The target was an ABC transporter substrate-binding protein from Pseudomonas.

Target sequence: MQRLSFETGHFSRCWEISAEHLPEDVLNQLFLMRTDLHALQLEFFENANQSVIGCKLRNTPWTDQHLDLFNTSSAELRQQQLDYGLPAELVEILHLAGQADVRFLLFDPDAALLDGLPVFKDVA

Starting nanobody, numbered sequentially along the chain: QVQLVESGGGLVQAEGSLRLSCLVSGDVDFLLSMGWYRQAPGKQREFVARIYGNFMKKYADSVRGRFTISKDNSKKTLYLQMGSLQPEDTAVYYCRLLAPETYWGQGTQVTVSS

Modelled complex:
Amino acid sequence: MQRLSFETGHFSRCWEISAEHLPEDVLNQLFLMRTDLHALQLEFFENANQSVIGCKLRNTPWTDQHLDLFNTSSAELRQQQLDYGLPAELVEILHLAGQADVRFLLFDPDAALLDGLPVFKDVA
Amino acid sequence: QVQLVESGGGLVQAEGSLRLSCLVSGDVDFLLSMGWYRQAPGKQREFVARIYGNFMKKYADSVRGRFTISKDNSKKTLYLQMGSLQPEDTAVYYCRLLAPETYWGQGTQVTVSS
Repeated sequence: MQRLSFETGHFSRCWEISAEHLPEDVLNQLFLMRTDLHALQLEFFENANQSVIGCKLRNTPWTDQHLDLFNTSSAELRQQQLDYGLPAELVEILHLAGQADVRFLLFDPDAALLDGLPVFKDVA
Repeated sequence: QVQLVESGGGLVQAEGSLRLSCLVSGDVDFLLSMGWYRQAPGKQREFVARIYGNFMKKYADSVRGRFTISKDNSKKTLYLQMGSLQPEDTAVYYCRLLAPETYWGQGTQVTVSS
């Protein structure tokens, strides 16, 4: 039997971010979105108990140099995502993650707040 | 038209429990954000709990660990299980739906006696 090594696998960055960095209506839209938006480099999913919603980012990092391999640019991808109807608040976070070569972005209501991102408090 | 009708309020002693229900009628997608708010006399309405989709839940700090939000899609009903109730929880409790307008129920009174 061949020995297995964890060093032979592909490793991806995962970024857990507070759901408070998105407005309620934006989080609402995540649950209504198509799960696979391949042309936008996105695949939305939820965990088995549905306590977290996430997004797989394809073809990261979303730098112009890397995206040129796929005949696009960071600015073109951003505009395509906005033209599709993704909320601007979501697109901003997606590009922060994508430019940092994050493969999996998780929105978790219990994750810590990040300095420098807007926080959307619950109002009546 | 969309209507939200709360029930299950009442008078309960401190440390007691109540379960609130909110029946939703009308043509609405139950994956949309639903929640509970409350308003005590002389105070502004405040957030209590919210559920996104089926299981993504958020709670106000004042109720975390004591209250549980849930829903039953087949019955079109949102629930709030309230435990370890204290007099400070006394309020009118409102069911809310964001779809994309905000819809409110008429409220149900919860009174917690010492």

All structures and binding effects described here were computational predictions, not laboratory measurements.

## Round 1: Y52K

According to the model, Y52K likely diminished binding. In the binder's CDR2, Y52 had rested against target E24, L27 and F31, all in a helix. The variant could not be placed reliably on the target. Lysine might have paired with E24, but its charge probably suited the greasy L27 and F31 poorly. The starting design was retained.

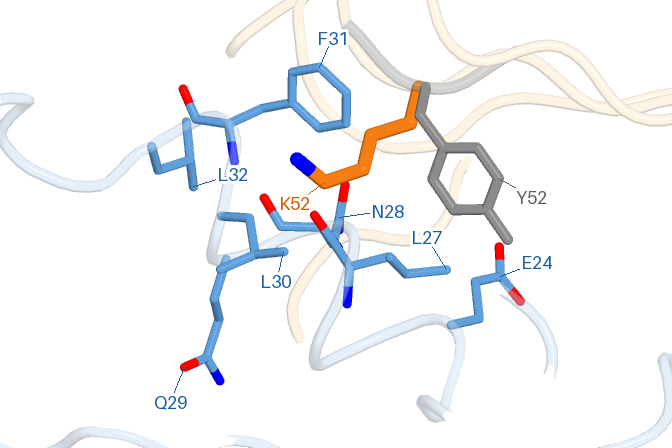
Y52K laid onto the earlier pose near target E24, L27 and F31, with the old side chain gray, the new one orange and target residues blue. In every panel, a dashed line is a polar contact in that particular model; the text follows the consensus of the predictions, so the two can differ.

## Round 2: R50Y and K58Y

For R50Y with K58Y, the predicted verdict was detrimental. Both CDR2 residues had formed salt bridges, R50 with target E24 and D122, and K58 with target E20 and D122. The variant's pose was uncertain. Neutral tyrosines cannot balance these acids, a plausible cause of the loss, though the two effects could not be separated. Both were dropped.

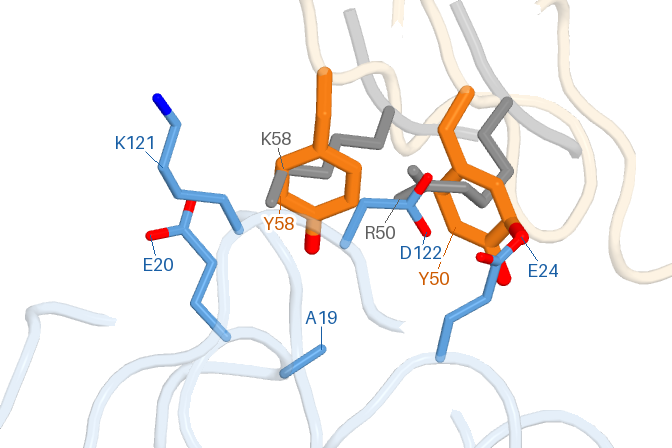
R50Y and K58Y beside target E20, E24 and D122.

## Round 3: F55N and M56Q

After F55N and M56Q, the binder was expected to bind more loosely. In CDR2, F55 had leaned on target loop residues N49 and Q50. M56 had touched target F31, S51 and P109 and shared a backbone hydrogen bond with Q50. No dependable pose emerged, perhaps because polar amides covered this surface less well than hydrophobic side chains. Neither was kept.

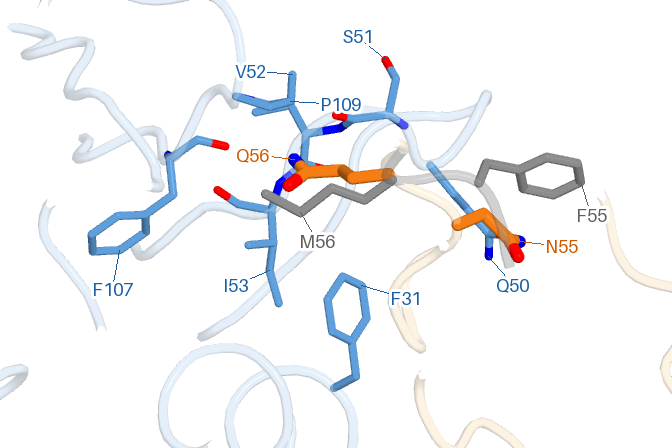
F55N and M56Q laid onto the earlier pose near target F31, Q50, S51 and P109.

## Round 4: M56L

With M56L, computed binding came out about equal to that of the best design so far. Leucine preserved the hydrophobic character of the methionine beside target F31 and P109, which may explain the tolerance. Its own contacts remained unknown because the pose was unreliable, and M56 stayed.

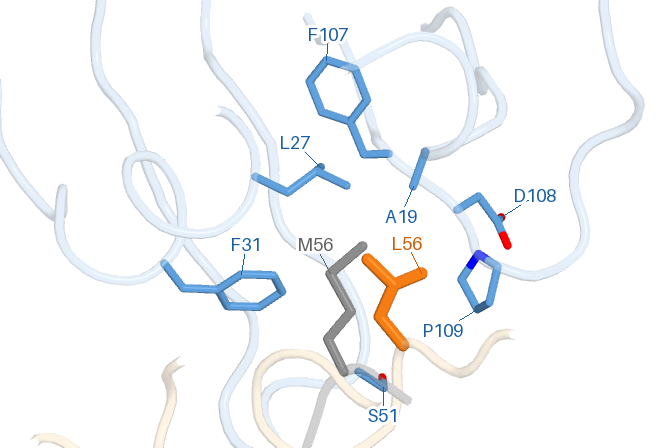
M56L near target F31, S51 and P109.

## Round 5: L32S and L98F

Following L32S and L98F, predicted binding moved downward. The binder's L32, in CDR1, had nestled against target N28 and L32. In CDR3, L98 had lain against target E24 and D25, its backbone hydrogen-bonded to N28. The model found no convincing placement for the variant. Serine may have given up useful hydrophobic contact, or phenylalanine may have fitted badly beside the acids. Both were discarded.

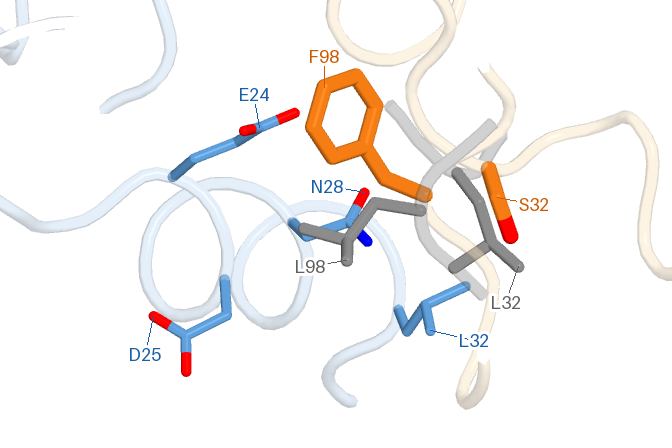
L32S and L98F laid onto the earlier pose near target E24, D25, N28 and L32.

## Round 6: Y52V and K57F

Given Y52V and K57F, the binder was predicted to bind better. In CDR2, V52 kept the tyrosine's contacts with target L27 and F31 but no longer reached E24. K57 had only grazed target P109, and F57 found no lasting partner. Elsewhere, binder Y37 gained contact with target V123, while binder R50 lost its E24 salt bridge and its close fit against D122, though it still paired with that acid.

A compact hydrophobic residue may suit the L27 and F31 patch, consistent with the lysine result in round 1, but neither mutation could be credited alone. Both entered the best design so far.

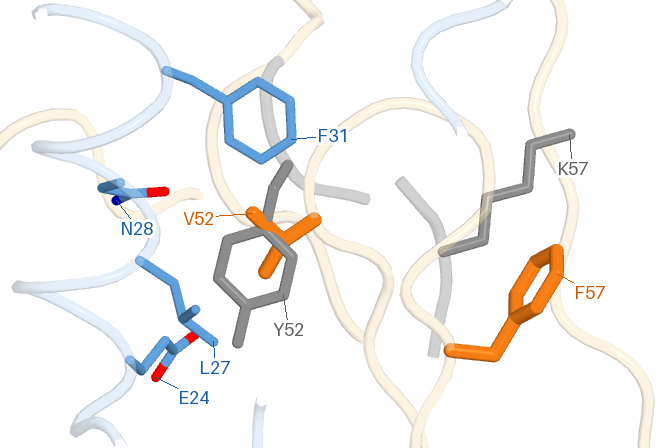
Y52V and K57F, with target E24, L27, N28 and F31.

## Round 7: S33Y

The model indicated that S33Y likely diminished binding sharply. S33, in CDR1, had sat against target E24 and hydrogen-bonded to it, while its backbone bonded to target N28. The variant had no trustworthy pose. Tyrosine also carries a hydroxyl, but on a long, bulky ring that probably could not fit where serine did. S33 remained.

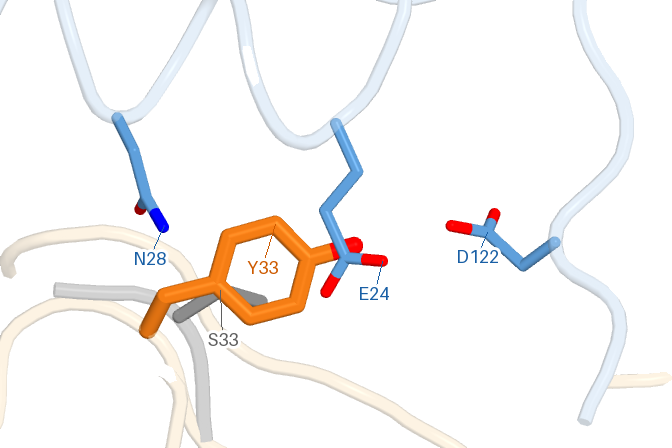
S33Y laid onto the earlier pose near target E24, N28 and D122.

## Round 8: L32N and L98F

The L32N and L98F variant was judged strongly detrimental to predicted binding. As in round 5, a polar residue replaced the CDR1 leucine touching target N28 and L32, and a ring replaced the CDR3 leucine beside target E24 and D25. The pose was again unresolved. Because both rounds included L98F, neither showed whether binder position 32 really needed leucine. The pair was set aside.

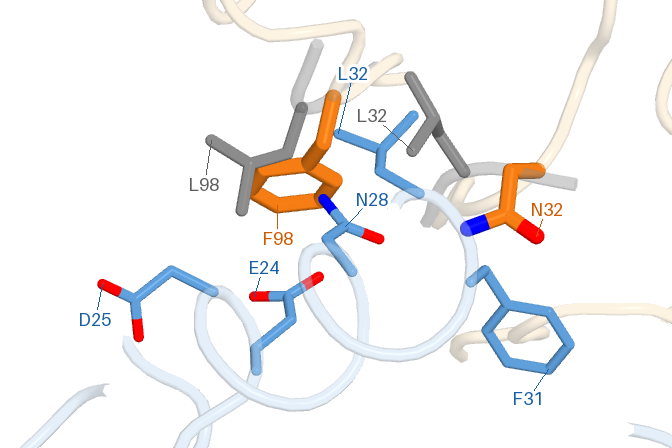
L32N and L98F laid onto the earlier pose near target E24, D25, N28 and L32.

## Round 9: R50S

After R50S, the binder was expected to bind far more loosely. R50 had still formed a salt bridge with target D122, and serine is both neutral and too short to take over. Although the variant's placement was uncertain, this single mutation suggested that the arginine mattered in its own right, as round 2 could not. R50 was retained.

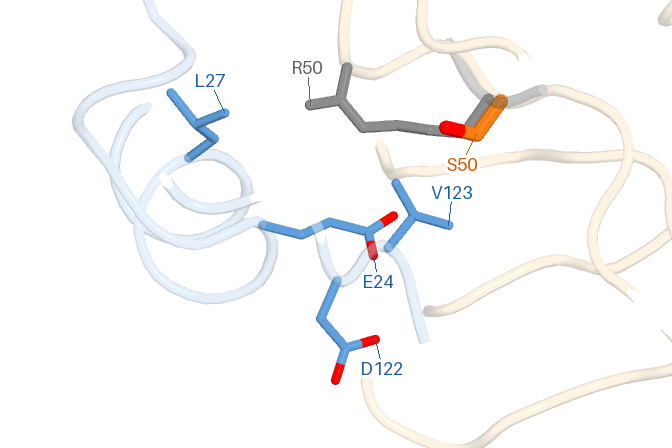
R50S near target E24, L27 and D122.

## Round 10: D29N and L31R

With D29N and L31R, computed binding came out much stronger than for the best design so far. In CDR1, L31 had touched target F31 and Q50. R31 kept those contacts, hydrogen-bonded to the F31 backbone and formed a salt bridge with E46 on a target strand. D29 had brushed target L32 and R34, whereas N29 brushed only L32. Binder R50 also regained its fit against D122, and binder F55 shifted from N49 toward Q50 and P109.

Arginine can lay its hydrocarbon stem against a ring while its charged tip reaches an acid. That offered a plausible explanation, although D29N may have contributed. Both were carried forward.

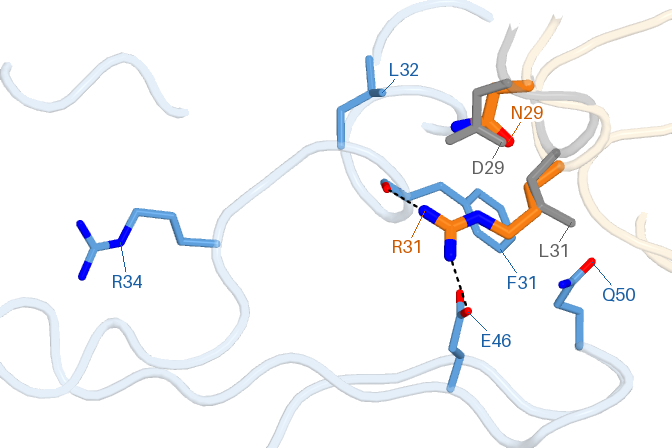
D29N and L31R beside target F31, L32, R34, E46 and Q50.

## Round 11: R50P and R96Y

R50P with R96Y moved modelled binding steeply downward. R50 had touched target E24 and paired with D122, while R96 in CDR3 had formed a salt bridge with E24. No reliable pose remained. Removing both positive charges probably left the acidic surface poorly matched, and proline may also have distorted the binder's backbone. Both arginines stayed.

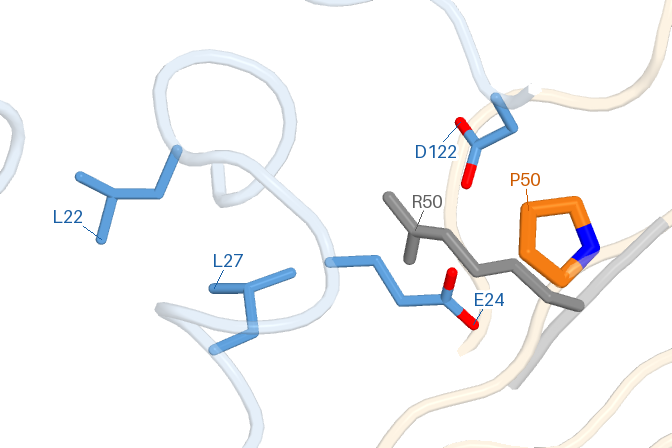
R50P laid onto the earlier pose near target L22, E24, L27 and D122.

## Round 12: L98R

Once given L98R, the binder was expected to bind the target better. R98 preserved the leucine's contact with target E24 and its backbone hydrogen bond to N28, and turned a simple contact with D25 into a salt bridge. Elsewhere, binder M56 gained target L27 and binder F55 lost P109. Supplying a positive charge beside neighboring acids was the likeliest reason for the gain. L98R joined the best design so far.

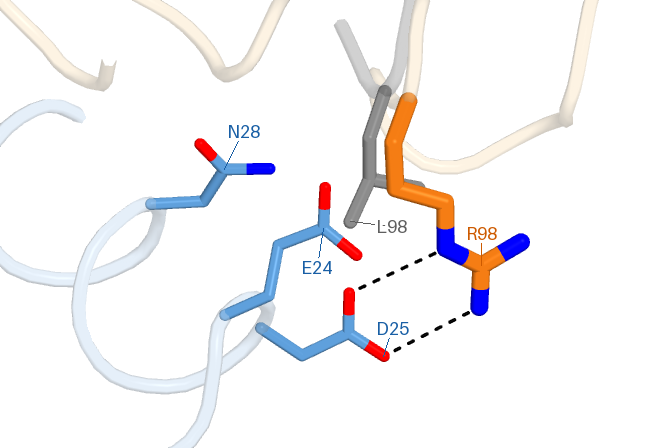
L98R beside target E24, D25 and N28.

## Round 13: G53P and F55N

By the model's account, G53P and F55N likely weakened binding greatly. In CDR2, G53 had only skimmed target F31 and Q50, while F55 had covered target N49, Q50 and S51. The variant could not be positioned with confidence. Proline may have forbidden a loop shape that glycine allowed, and asparagine offered less surface than phenylalanine. As in round 3, F55N had a companion, so its share was unclear. Neither was adopted.

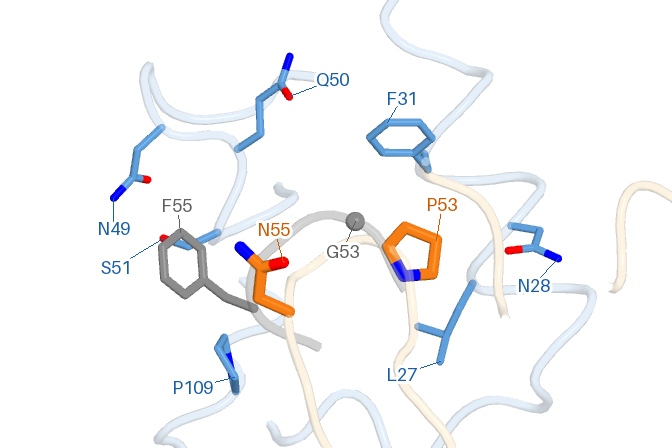
G53P and F55N near target F31, N49, Q50 and S51.

## Round 14: R31M and R98E

For R31M with R98E, the computed verdict was severely detrimental. Binder R31 had paired with target E46, and R98 with target D25. The new pose was doubtful, but methionine could form no salt bridge, and glutamate would bring a negative charge toward target E24 and D25. Lost attraction and added repulsion may both have contributed. The arginines were kept.

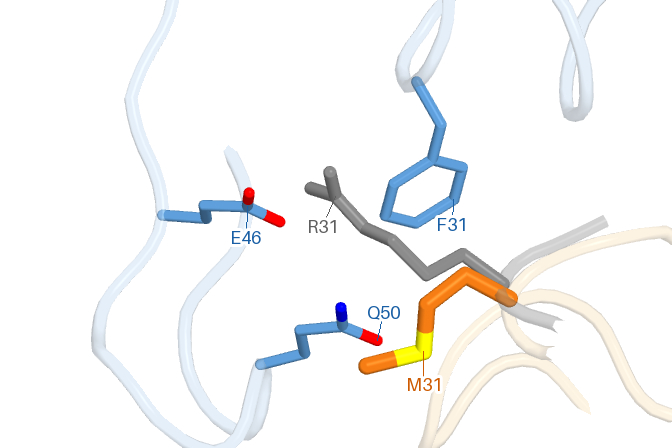
R31M laid onto the earlier pose near target F31, E46 and Q50.

## Round 15: K58N

After K58N, the binder was predicted to hold the target much more loosely. K58 had touched target E20 and D122, formed a salt bridge with D122 and hydrogen-bonded to the F120 backbone. The shorter, neutral N58 made only glancing contact with E20. Binder F55 gained target A19, I53 and P109, but binder Y37, R50 and V52 lost contact with V123, E24 and L27, respectively. Lysine's reach and charge appeared to anchor this side of the interface, and K58 stayed.

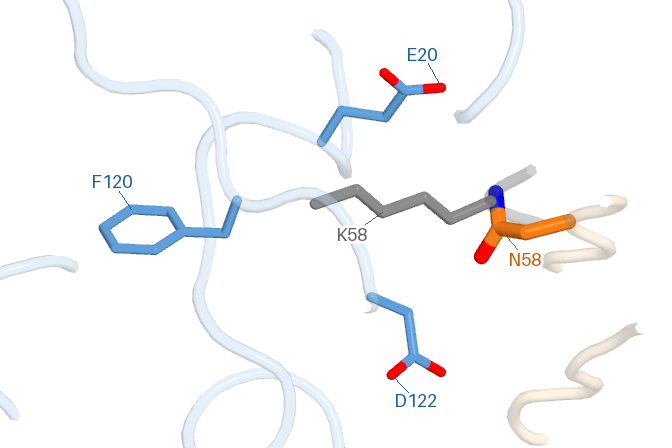
K58N near target E20, F120 and D122.

## Round 16: N29W

With N29W, modelled binding came out far weaker than for the best design so far. N29 had only brushed target L32, and W29 made no steady contact, so this position's own contacts did not explain the drop. The large ring may have disturbed CDR1: binder R31 left target F31 and approached the like-charged target R34, and binder L32 lost target L32. Binder R50 also loosened against D122, although M56 gained P109. N29 was retained.

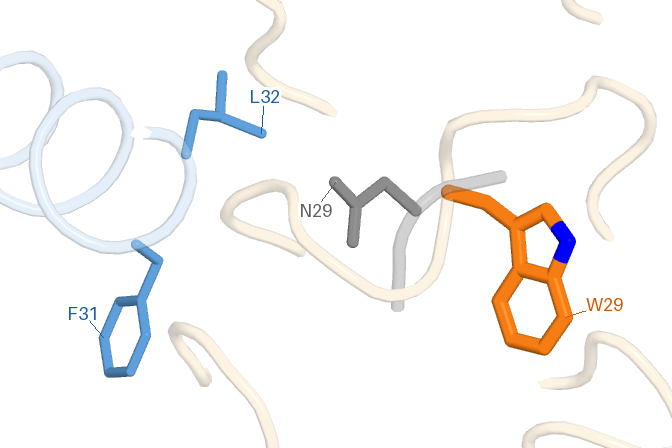
N29W near target F31 and L32.

## Round 17: K58H

K58H sent predicted binding sharply downward. H58 hydrogen-bonded to target E20 and touched K121, but lacked lysine's D122 salt bridge and its bond to the F120 backbone. Binder Y37 also lost its hold on target V123, while binder F55 traded Q50 for F31 and I53. Histidine is shorter than lysine and mostly neutral, so, as with asparagine, the missing reach and charge probably outweighed the new contacts. K58H was not kept.

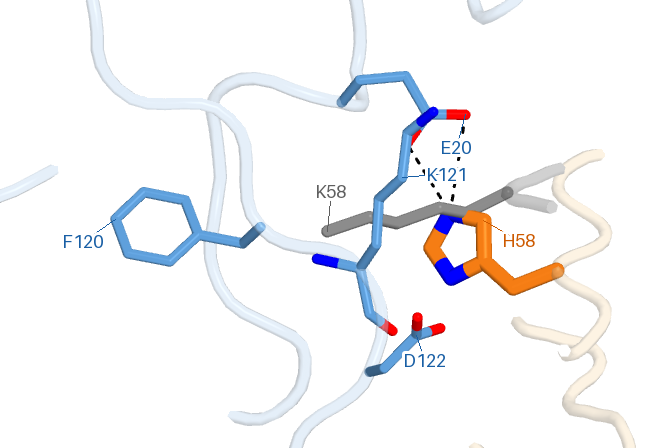
K58H near target E20, F120, K121 and D122.

## What the target wants from a binder

The best design overall came from round 12 and carried D29N, L31R, Y52V, K57F and L98R. It was predicted to bind far better than the starting nanobody, with a confidently modelled interface.

Final sequence: QVQLVESGGGLVQAEGSLRLSCLVSGDVNFRLSMGWYRQAPGKQREFVARIVGNFMFKYADSVRGRFTISKDNSKKTLYLQMGSLQPEDTAVYYCRLRAPETYWGQGTQVTVSS

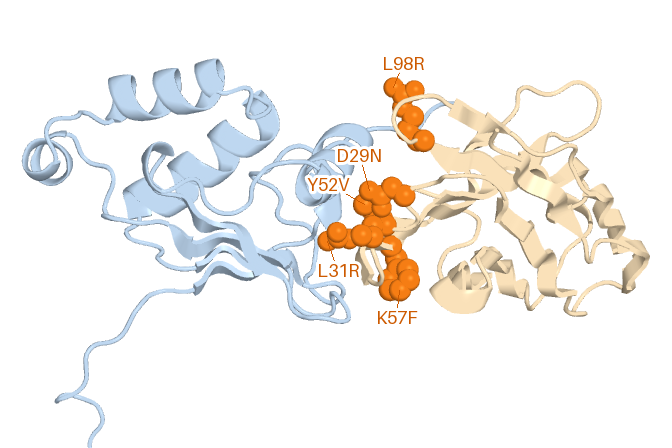
The final complex, with the target pale blue, the binder pale orange and the side chains that differ from the start as orange spheres.

Above all, the predictions favored long, positively charged side chains facing the target's acids. Binder R50 and K58 paired with D122, R98 with D25, R31 with E46, R96 with E24 and framework R64 with E20. Single mutations supported positions 50, 58 and 98 most directly, while R64 was never varied.

Around target L27 and F31, the predictions favored hydrophobic residues: valine at binder position 52 and methionine, or possibly leucine, at 56. The small S33 suited hydrogen bonding to target E24 and N28. Binder L32 against the helix and F55 against the N49 to S51 loop completed the fit, though they were only changed alongside other positions. Framework Y37, F47 and W104, all untested, met target D122 to A124.

The predictions argued against removing or reversing the positive charges, placing lysine at 52, or introducing bulky rings at 29 and 33. Variants with proline at 50 or 53, or polar residues at 32, 55 or 56, also fared poorly, although those mutations were never tested alone.